Target, proteophosphoglycan from Gammaproteobacteria (possibly a single domain): MSQFDLGETQRQLEQHGDGIPPLERWNPDFCGDIDMRIARDGTWYYCGSPIGRKAMVRMFSRVLWPEAGSYFLKTPVEKVGIRVDDLPFQVVNLELREGPFGQELHFTTTTDDHIVAGPEHRIRVTQDPQTGEPAPEIEVRFGMSGRIHRNLFYQLVDMAATEPAAGGGDELVVYSLGERFSLGHL

Starting nanobody, numbered sequentially along the chain: QVQLVESGGGLVQAGGSLKVSCAASGRTFSTLTVAWFRQAPGKEREFVSGILWKGITVYADSVKGRFTISRDNTKNTVSLQMDSLKPEDTAVYYCAAAERIRLNLRGPEYYDYWGQGTQVTVSS

Structure prediction before any mutation:
Amino acid sequence: MSQFDLGETQRQLEQHGDGIPPLERWNPDFCGDIDMRIARDGTWYYCGSPIGRKAMVRMFSRVLWPEAGSYFLKTPVEKVGIRVDDLPFQVVNLELREGPFGQELHFTTTTDDHIVAGPEHRIRVTQDPQTGEPAPEIEVRFGMSGRIHRNLFYQLVDMAATEPAAGGGDELVVYSLGERFSLGHL
Amino acid sequence: QVQLVESGGGLVQAGGSLKVSCAASGRTFSTLTVAWFRQAPGKEREFVSGILWKGITVYADSVKGRFTISRDNTKNTVSLQMDSLKPEDTAVYYCAAAERIRLNLRGPEYYDYWGQGTQVTVSS
Repeated sequence: MSQFDLGETQRQLEQHGDGIPPLERWNPDFCGDIDMRIARDGTWYYCGSPIGRKAMVRMFSRVLWPEAGSYFLKTPVEKVGIRVDDLPFQVVNLELREGPFGQELHFTTTTDDHIVAGPEHRIRVTQDPQTGEPAPEIEVRFGMSGRIHRNLFYQLVDMAATEPAAGGGDELVVYSLGERFSLGHL
Repeated sequence: QVQLVESGGGLVQAGGSLKVSCAASGRTFSTLTVAWFRQAPGKEREFVSGILWKGITVYADSVKGRFTISRDNTKNTVSLQMDSLKPEDTAVYYCAAAERIRLNLRGPEYYDYWGQGTQVTVSS
């Protein structure tokens, strides 16, 4: 198995005060794939076994990096490929707040990312081509998105406004930080 | 499994009103998306109106302002009140339901269960 330096990961996170390191500035060598997988439900597996320590999962999530439709863990000294079954983040909490400029939709991921839907964290809803079911997501960072859990999507629909759609019919929409997000056509 | 039974169809003069109802057996409508479709002889089945589980309603442009869809969870029914009826509203009206949430209500392919239909005839 290729080796991913857990110590280097910890050092980078400590240097950036629990924030996200400047991954975009790092251009390390690709050191191959490791047997790590983010399952559809958000469970992280290593060599087929779930990683049970939430702090370790959270640490790895902060060095996630996307390239050309693939996902990696990246430090200044190495980049390793991992598998992601759906999206790299899973959204499990939604809170509606009133801010100084109107409504705010606050989301929390299973890896303790706290994001507010808006210009920097856009909500997008696609449809499963086989079932027609909505597949909602929100951008988290570096173009990586989180899957919005179906119970949270039901909450979004409950708070949505109905607006006329440009091509006819109606559209469900929500607003956050003054941004309009379509949930889908009715 | 859900079975849908429509009722309330009949003959009515143009400008008149009629109410059709859809009842479910086997489980409640409260968790289902329900829609009305209609089919005139020689034409394709077309969307009329739909209602989500939370009461969000959708109407085809041809019936907006004249038809009202409503849901009564205590009676386990969905109704379509049709006012200002025109001869072109003449059709068999079908109730349809889907268990999975879908925001696009207009496609007949999105519905899992269908009633047998009720005839509405509007005379001039």

All structures and binding outcomes here were computed, and none was measured.

## Round 1: position 103

In terms of predicted binding, p.Leu103Tyr was a step backward from the starting design, which remained the incumbent. Leu103, in the binder's CDR3, had packed against the target's Phe153, Leu172 and Leu183. With tyrosine, the binder could not be placed reliably. A rigid ring with a polar hydroxyl may have been hard to fit among these hydrophobic residues.

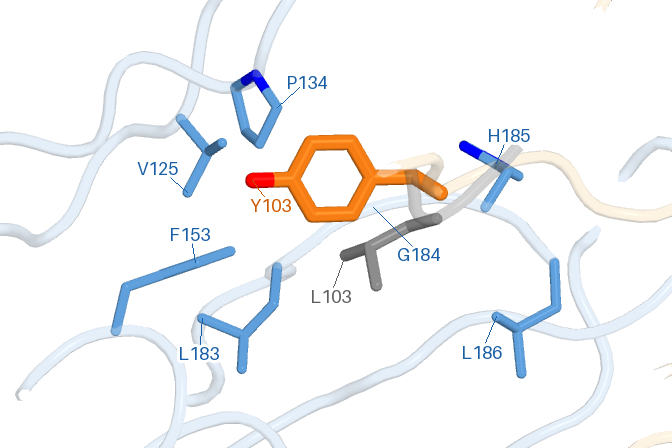
p.Leu103Tyr near target Phe153, Leu183 and Leu186, with the old side chain gray, the new one orange and target residues blue. Here and below, any dashes link polar atoms that lie close in one sampled model; the text goes by what most predictions agree on, which may be fewer bonds.

## Round 2: positions 53 and 100

With p.Trp53Arg/p.Arg100Glu in the binder, predicted affinity rose, and this became the incumbent. In CDR2, Trp53 had packed on target Tyr154 and Val157, whereas arginine formed a salt bridge with target Asp158. In CDR3, Arg100 had paired with target Glu133 but lain close to the like charge of target Arg150. Glutamate bridged to Arg150 instead.

Binder Ile101 also gained a backbone hydrogen bond to target Tyr154, and Leu103 reached target Val157, while Asn104 lost its backbone bond with target His185. Better charge matching probably helped, though neither edit was tested alone.

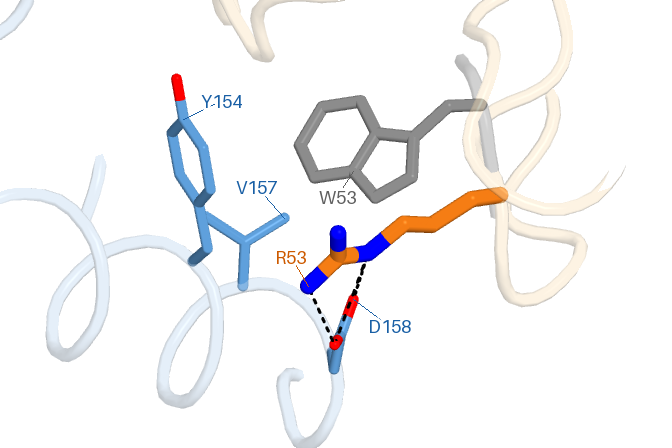
p.Trp53Arg beside target Tyr154, Val157 and Asp158.

## Round 3: positions 101 and 102

For the p.Ile101Val/p.Arg102Lys variant, modelled binding deteriorated, and neither edit was kept. In CDR3, Ile101 had rested on Tyr154 and Val157 of a target helix, while Arg102 only grazed target Thr131, Gly132 and Pro134. The variant gave no dependable pose. Both edits preserved the general chemistry but shortened the side chain, and their effects could not be separated here.

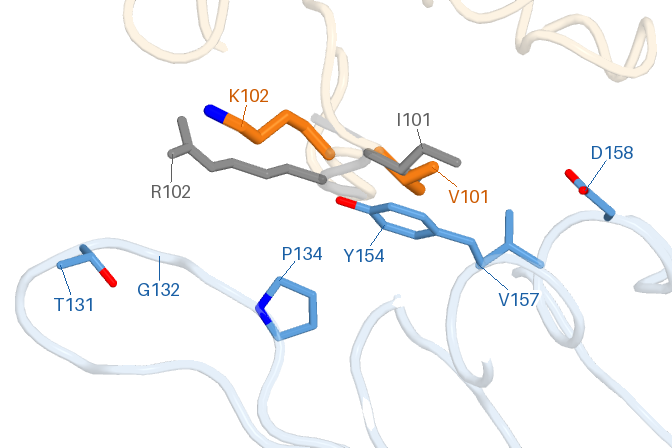
p.Ile101Val/p.Arg102Lys with target Thr131, Gly132, Pro134, Tyr154 and Val157.

## Round 4: position 101

On its own, p.Ile101Val was a predicted step down from the incumbent and was dropped. The binding mode again became uncertain, so the lysine edit was not needed for a loss. Valine is one carbon smaller than isoleucine and, in this background, may have covered too little of target Tyr154 and Val157.

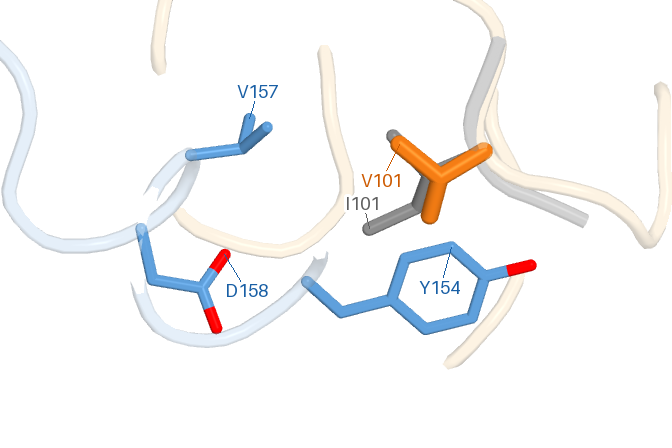
p.Ile101Val beside target Tyr154, Val157 and Asp158.

## Round 5: position 103

When p.Leu103Trp went into the binder, computed affinity fell sharply, and leucine stayed. In the incumbent, Leu103 touched target Phe153, Val157, Leu172, Leu183, Gly184 and Leu186. No credible complex emerged with tryptophan. Its double ring was probably too bulky for a site already closely fitted around leucine.

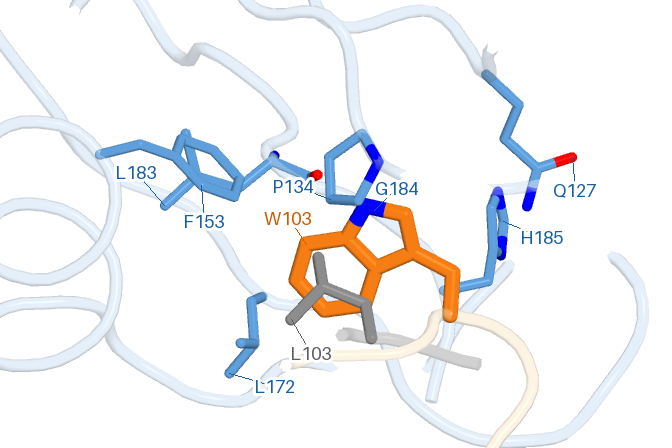
p.Leu103Trp among target Phe153, Leu172, Leu183 and Gly184.

## Round 6: position 110

For p.Tyr110Leu, binding was predicted to weaken, so the incumbent stood. Tyr110 in CDR3 had lain against target Thr131 and Gly132, but leucine merely brushed Thr131. The backbone hydrogen bond from binder Ile101 to target Tyr154 also disappeared. A flat ring seemed to suit this stretch, where glycine leaves the backbone accessible, better than a shorter, branched chain.

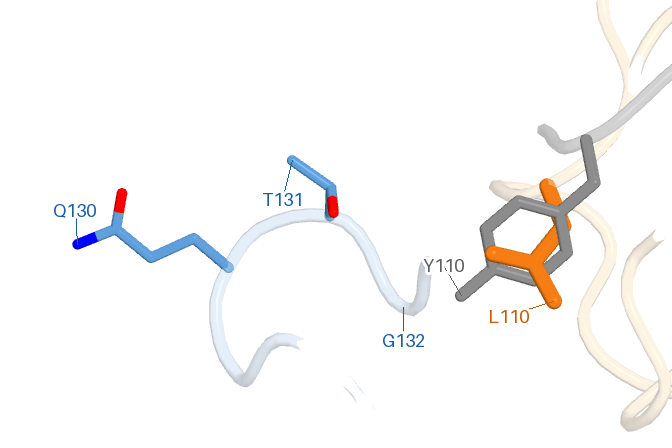
p.Tyr110Leu next to target Gln130, Thr131 and Gly132.

## Round 7: position 103

In modelled binding, p.Leu103Phe was a large step backward and was discarded. Leucine's packing in the target's hydrophobic patch gave way to an unresolved pose. Phenylalanine lacks tyrosine's hydroxyl, so polarity alone could not explain the losses at this position. Ring size and shape were the likelier obstacles.

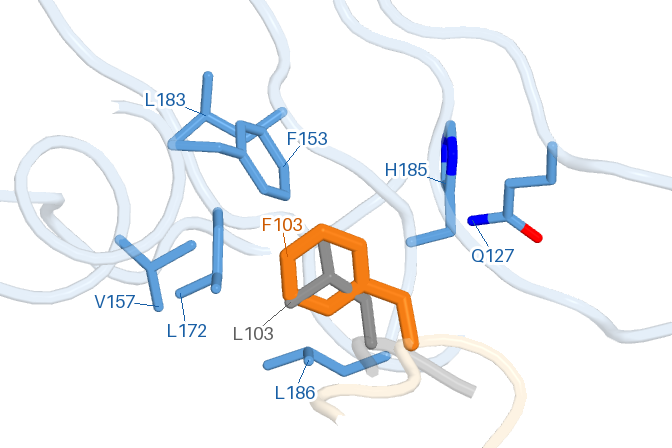
p.Leu103Phe among target Phe153, Val157, Leu172, Leu183 and Leu186.

## Round 8: position 52

With p.Leu52Val, predicted affinity held about level, and the edit was not adopted. Leu52 in CDR2 had only skimmed target Val157 and Leu172, and valine made no consistent contact. Elsewhere, binder Ile56 gained packing on target Leu186, and Ile101 gained target Phe153 but lost its backbone bond to Tyr154. The side chain at 52 apparently contributed little directly.

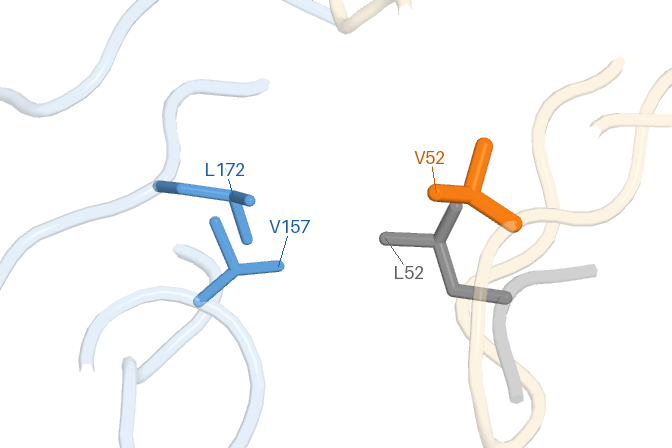
p.Leu52Val near target Val157 and Leu172.

## Round 9: positions 53 and 100

For the p.Arg53His/p.Glu100Thr variant, computed binding declined, and the incumbent was retained. Both positions lost their salt bridges. Histidine, shorter than arginine and mostly uncharged at neutral pH, scarcely reached target Asp158. Threonine made only glancing contact with target Glu133, Arg150 and Tyr154. Binder Ile101 also lost its backbone bond to target Tyr154, and Leu103 its packing on target Val157. The loss could not be assigned to either edit.

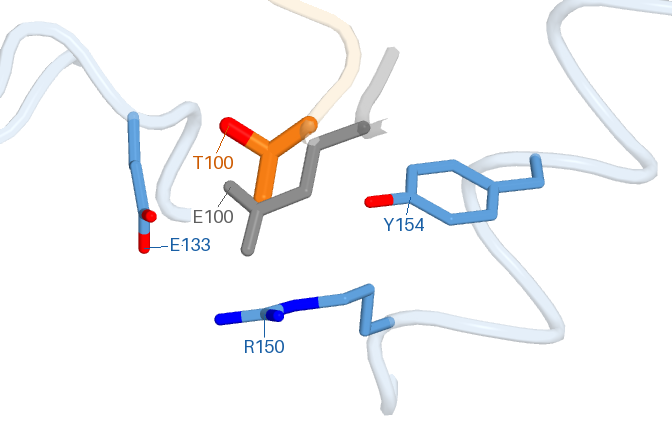
p.Glu100Thr near target Glu133, Arg150 and Tyr154.

## Round 10: positions 56 and 106

In terms of expected binding, p.Ile56Lys/p.Arg106Phe fell far behind the incumbent and was set aside. Ile56 in CDR2 had packed on target Leu172, and Arg106 in CDR3 had hydrogen-bonded to the backbone of target Leu186. The variant had no trustworthy pose. Lysine put a charge where a hydrophobic contact had been, and phenylalanine removed side-chain hydrogen-bond donors. Either could have been costly.

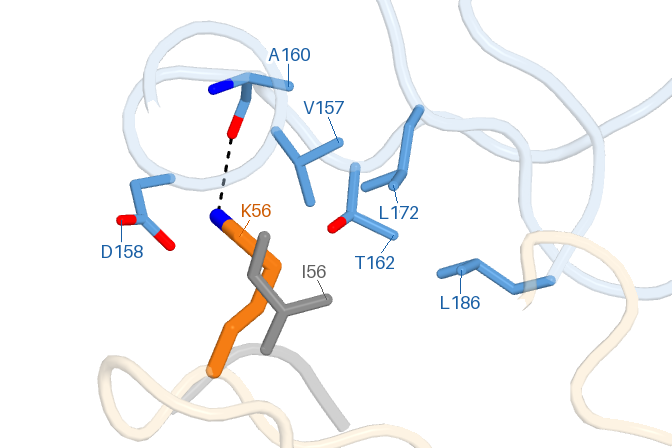
p.Ile56Lys near target Val157, Asp158, Leu172 and Leu186.

## Round 11: positions 52 and 106

When p.Leu52Gly/p.Arg106Tyr was introduced, predicted affinity dropped steeply, and both edits were rejected. The binder lost any well-defined placement. Leu52 had made only faint contacts, but glycine may have loosened CDR2, and tyrosine may not have reproduced arginine's bond to the target's Leu186 backbone. Both aromatic replacements of Arg106 came with another edit, so its importance remained unproven.

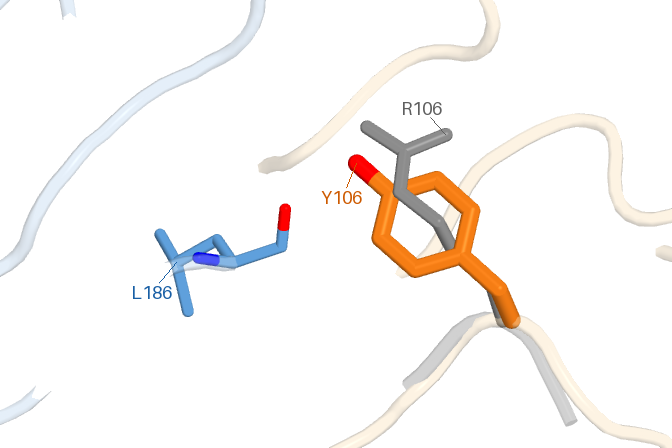
p.Arg106Tyr near target Leu186, with the variant laid onto the earlier design's pose.

## Round 12: positions 56 and 103

For p.Ile56Trp/p.Leu103Asn, modelled binding worsened greatly, leaving the incumbent in place. Both original side chains had packed on target Leu172, with Leu103 covering much of the surrounding patch. No convincing arrangement replaced these contacts. Asparagine resembles leucine in size but is polar, and tryptophan is much larger than isoleucine, so either mismatch could have contributed.

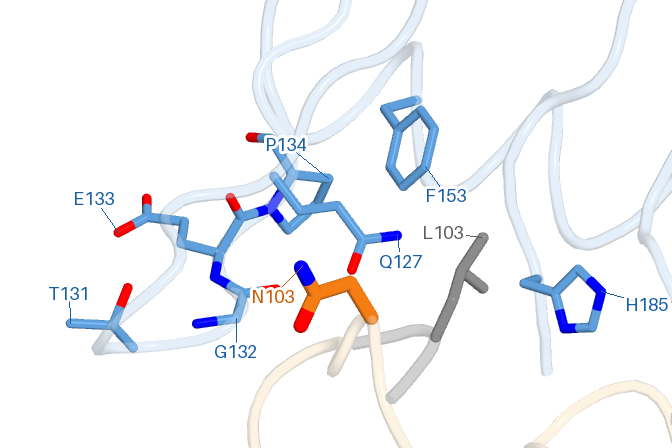
p.Leu103Asn near target Gln127, Pro134, Phe153 and His185, with the variant laid onto the earlier design's pose.

## Round 13: position 107

In terms of predicted binding, p.Gly107Lys improved on the incumbent and replaced it. Neither glycine nor lysine at this CDR3 position touched the target consistently, so direct contacts did not explain the gain. Binder Glu100 acquired a hydrogen bond to target Tyr154. Ile101 gained packing on target Pro134 and Phe153 but lost its backbone bond to Tyr154, and Leu103 lost target Val157 and Leu172. Replacing a flexible glycine may have shifted the loop's preferred shape.

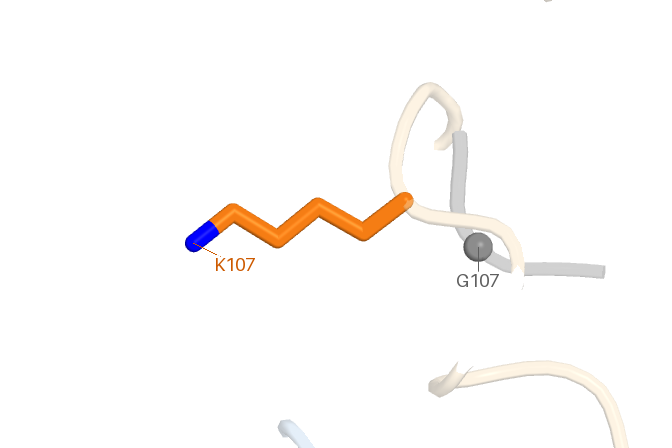
p.Gly107Lys, with no target residue close enough to be drawn.

## Round 14: positions 56 and 104

With p.Ile56Phe/p.Asn104Arg in the binder, computed affinity fell heavily, and the pair was not kept. In the incumbent, Ile56 packed on target Leu172, and Asn104 in CDR3 again shared a backbone-to-backbone hydrogen bond with target His185. The variant's position on the target was uncertain. Arginine could in principle make the same backbone bond, so crowding by either larger side chain was a possible, untested cause.

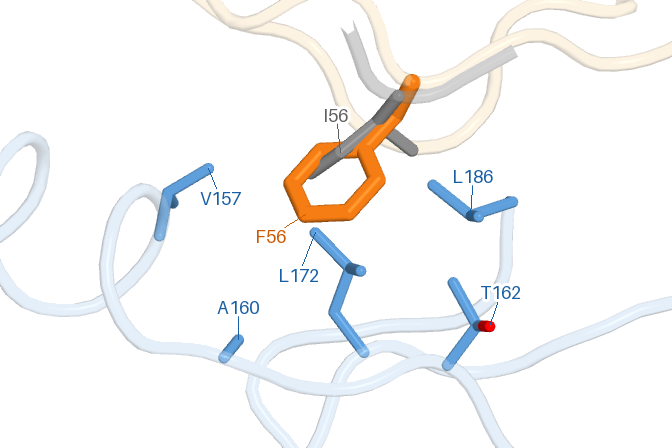
p.Ile56Phe near target Val157, Leu172 and Leu186.

## Round 15: positions 52 and 100

For the p.Leu52Ile/p.Glu100Gly variant, predicted binding improved, making it the incumbent. Position 52 remained peripheral, going from light contact with target Leu172 and Leu186 to Leu186 alone. Glycine gave up glutamate's packing and salt bridge with target Arg150 and its hydrogen bond to target Tyr154, which it now only grazed. Binder Ile101 also lost contact with target Pro134.

These lost contacts did not account for a gain. Glycine may have let CDR3 settle more comfortably, or isoleucine may have supported CDR2 better. Either way, the Arg150 salt bridge was dispensable in this design.

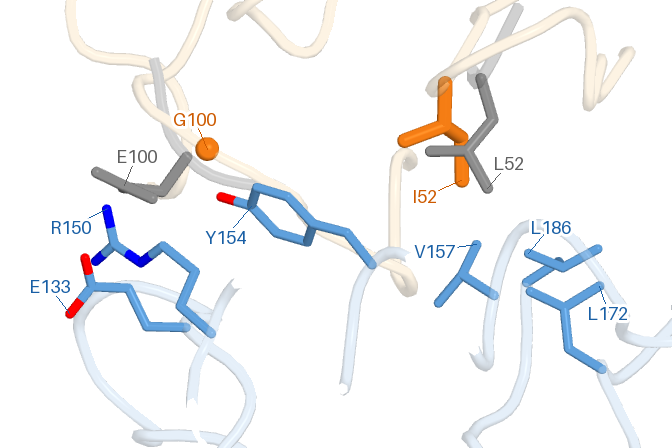
p.Leu52Ile/p.Glu100Gly with target Glu133, Arg150, Tyr154, Leu172 and Leu186.

## Round 16: positions 58 and 101

In modelled binding, p.Val58Ile/p.Ile101Val was neither a clear gain nor a loss, and the incumbent stayed. Isoleucine at 58 in CDR2 packed on target Leu186, as valine had. Valine at 101 kept target Tyr154 but lost Val157. Binder Leu103 lost packing on target Leu183, yet its backbone and Asn104 gained hydrogen bonds to target Gln127, and Asn104 paired with the target's His185 backbone. These bonds may have offset the lost packing. The cost of valine seen in round 4 thus seemed to depend on the surrounding sequence.

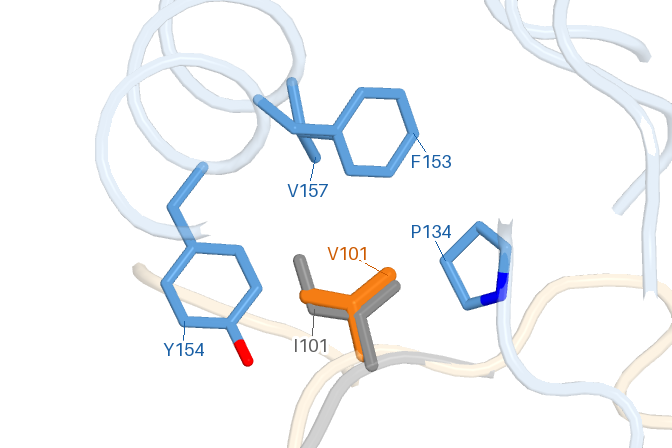
p.Ile101Val near target Pro134, Phe153, Tyr154 and Val157.

## Round 17: position 103

When p.Leu103Gly was put into the binder, expected affinity plunged, and leucine was retained. Leu103 had packed on target Leu183, Gly184 and Leu186, and without its side chain no reliable pose was found. Together with the aromatic edits, this suggested a site that needed filling but only by a suitably shaped side chain.

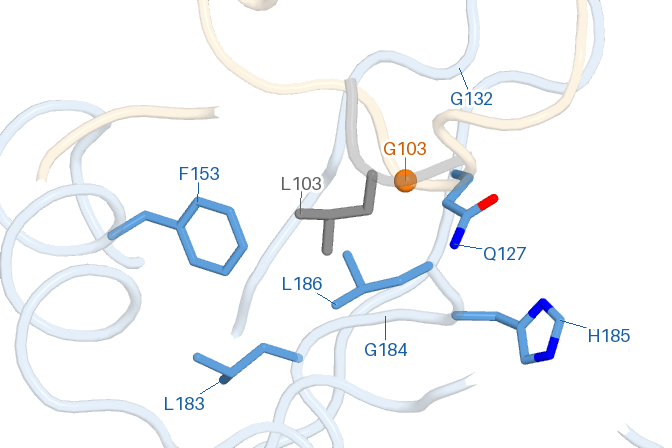
p.Leu103Gly among target Phe153, Leu183, Gly184 and Leu186.

## The final design and the target's preferences

The best design was the incumbent from round 15, which differed from the start by p.Leu52Ile/p.Trp53Arg/p.Arg100Gly/p.Gly107Lys. Its predicted binding was far better than that of the starting design, although the modelled interface was only moderately certain.

Final sequence: QVQLVESGGGLVQAGGSLKVSCAASGRTFSTLTVAWFRQAPGKEREFVSGIIRKGITVYADSVKGRFTISRDNTKNTVSLQMDSLKPEDTAVYYCAAAEGIRLNLRKPEYYDYWGQGTQVTVSS

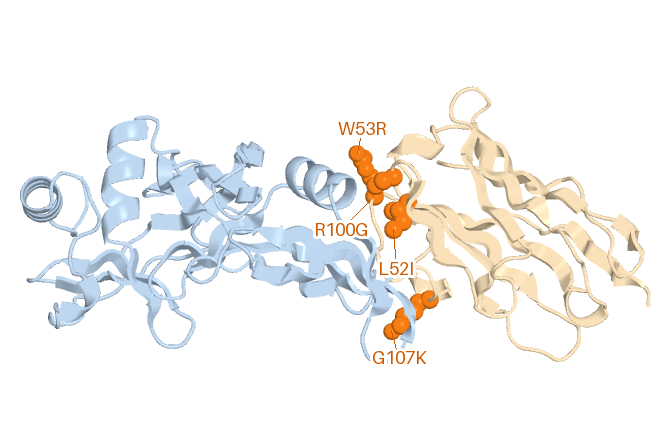
The whole final complex, with the target pale blue, the binder pale orange and side chains that differ from the start as orange spheres.

Above all, the predictions favored leucine at binder position 103, packed on target Leu183, Gly184 and Leu186. Binder Ile56 extended this hydrophobic contact over target Leu172 and Leu186, and position 58 met Leu186 with valine or, in one paired edit, isoleucine. Isoleucine was the safer choice at 101, against target Tyr154 and Val157.

Around this core, the favored design placed positive charges at binder positions 53 and 54, both bridging to target Asp158, with Arg53 also packing on Tyr154. Binder Tyr110 lay against target Gln130 to Gly132, while Arg102 bonded to the target's Thr131 backbone and packed on Gly132 and Glu133. Binder Ile52, Gly100 and Lys107 made little or no contact and may have acted through loop shape. Of these, only Lys107 was tested alone.

The predictions argued most clearly against aromatic rings or glycine at binder position 103, and against trading the ring at 110 for leucine. Bulky or charged residues at 56, aromatics at 106, glycine at 52, asparagine at 103 and arginine at 104 also warranted caution, though each was seen only alongside another edit.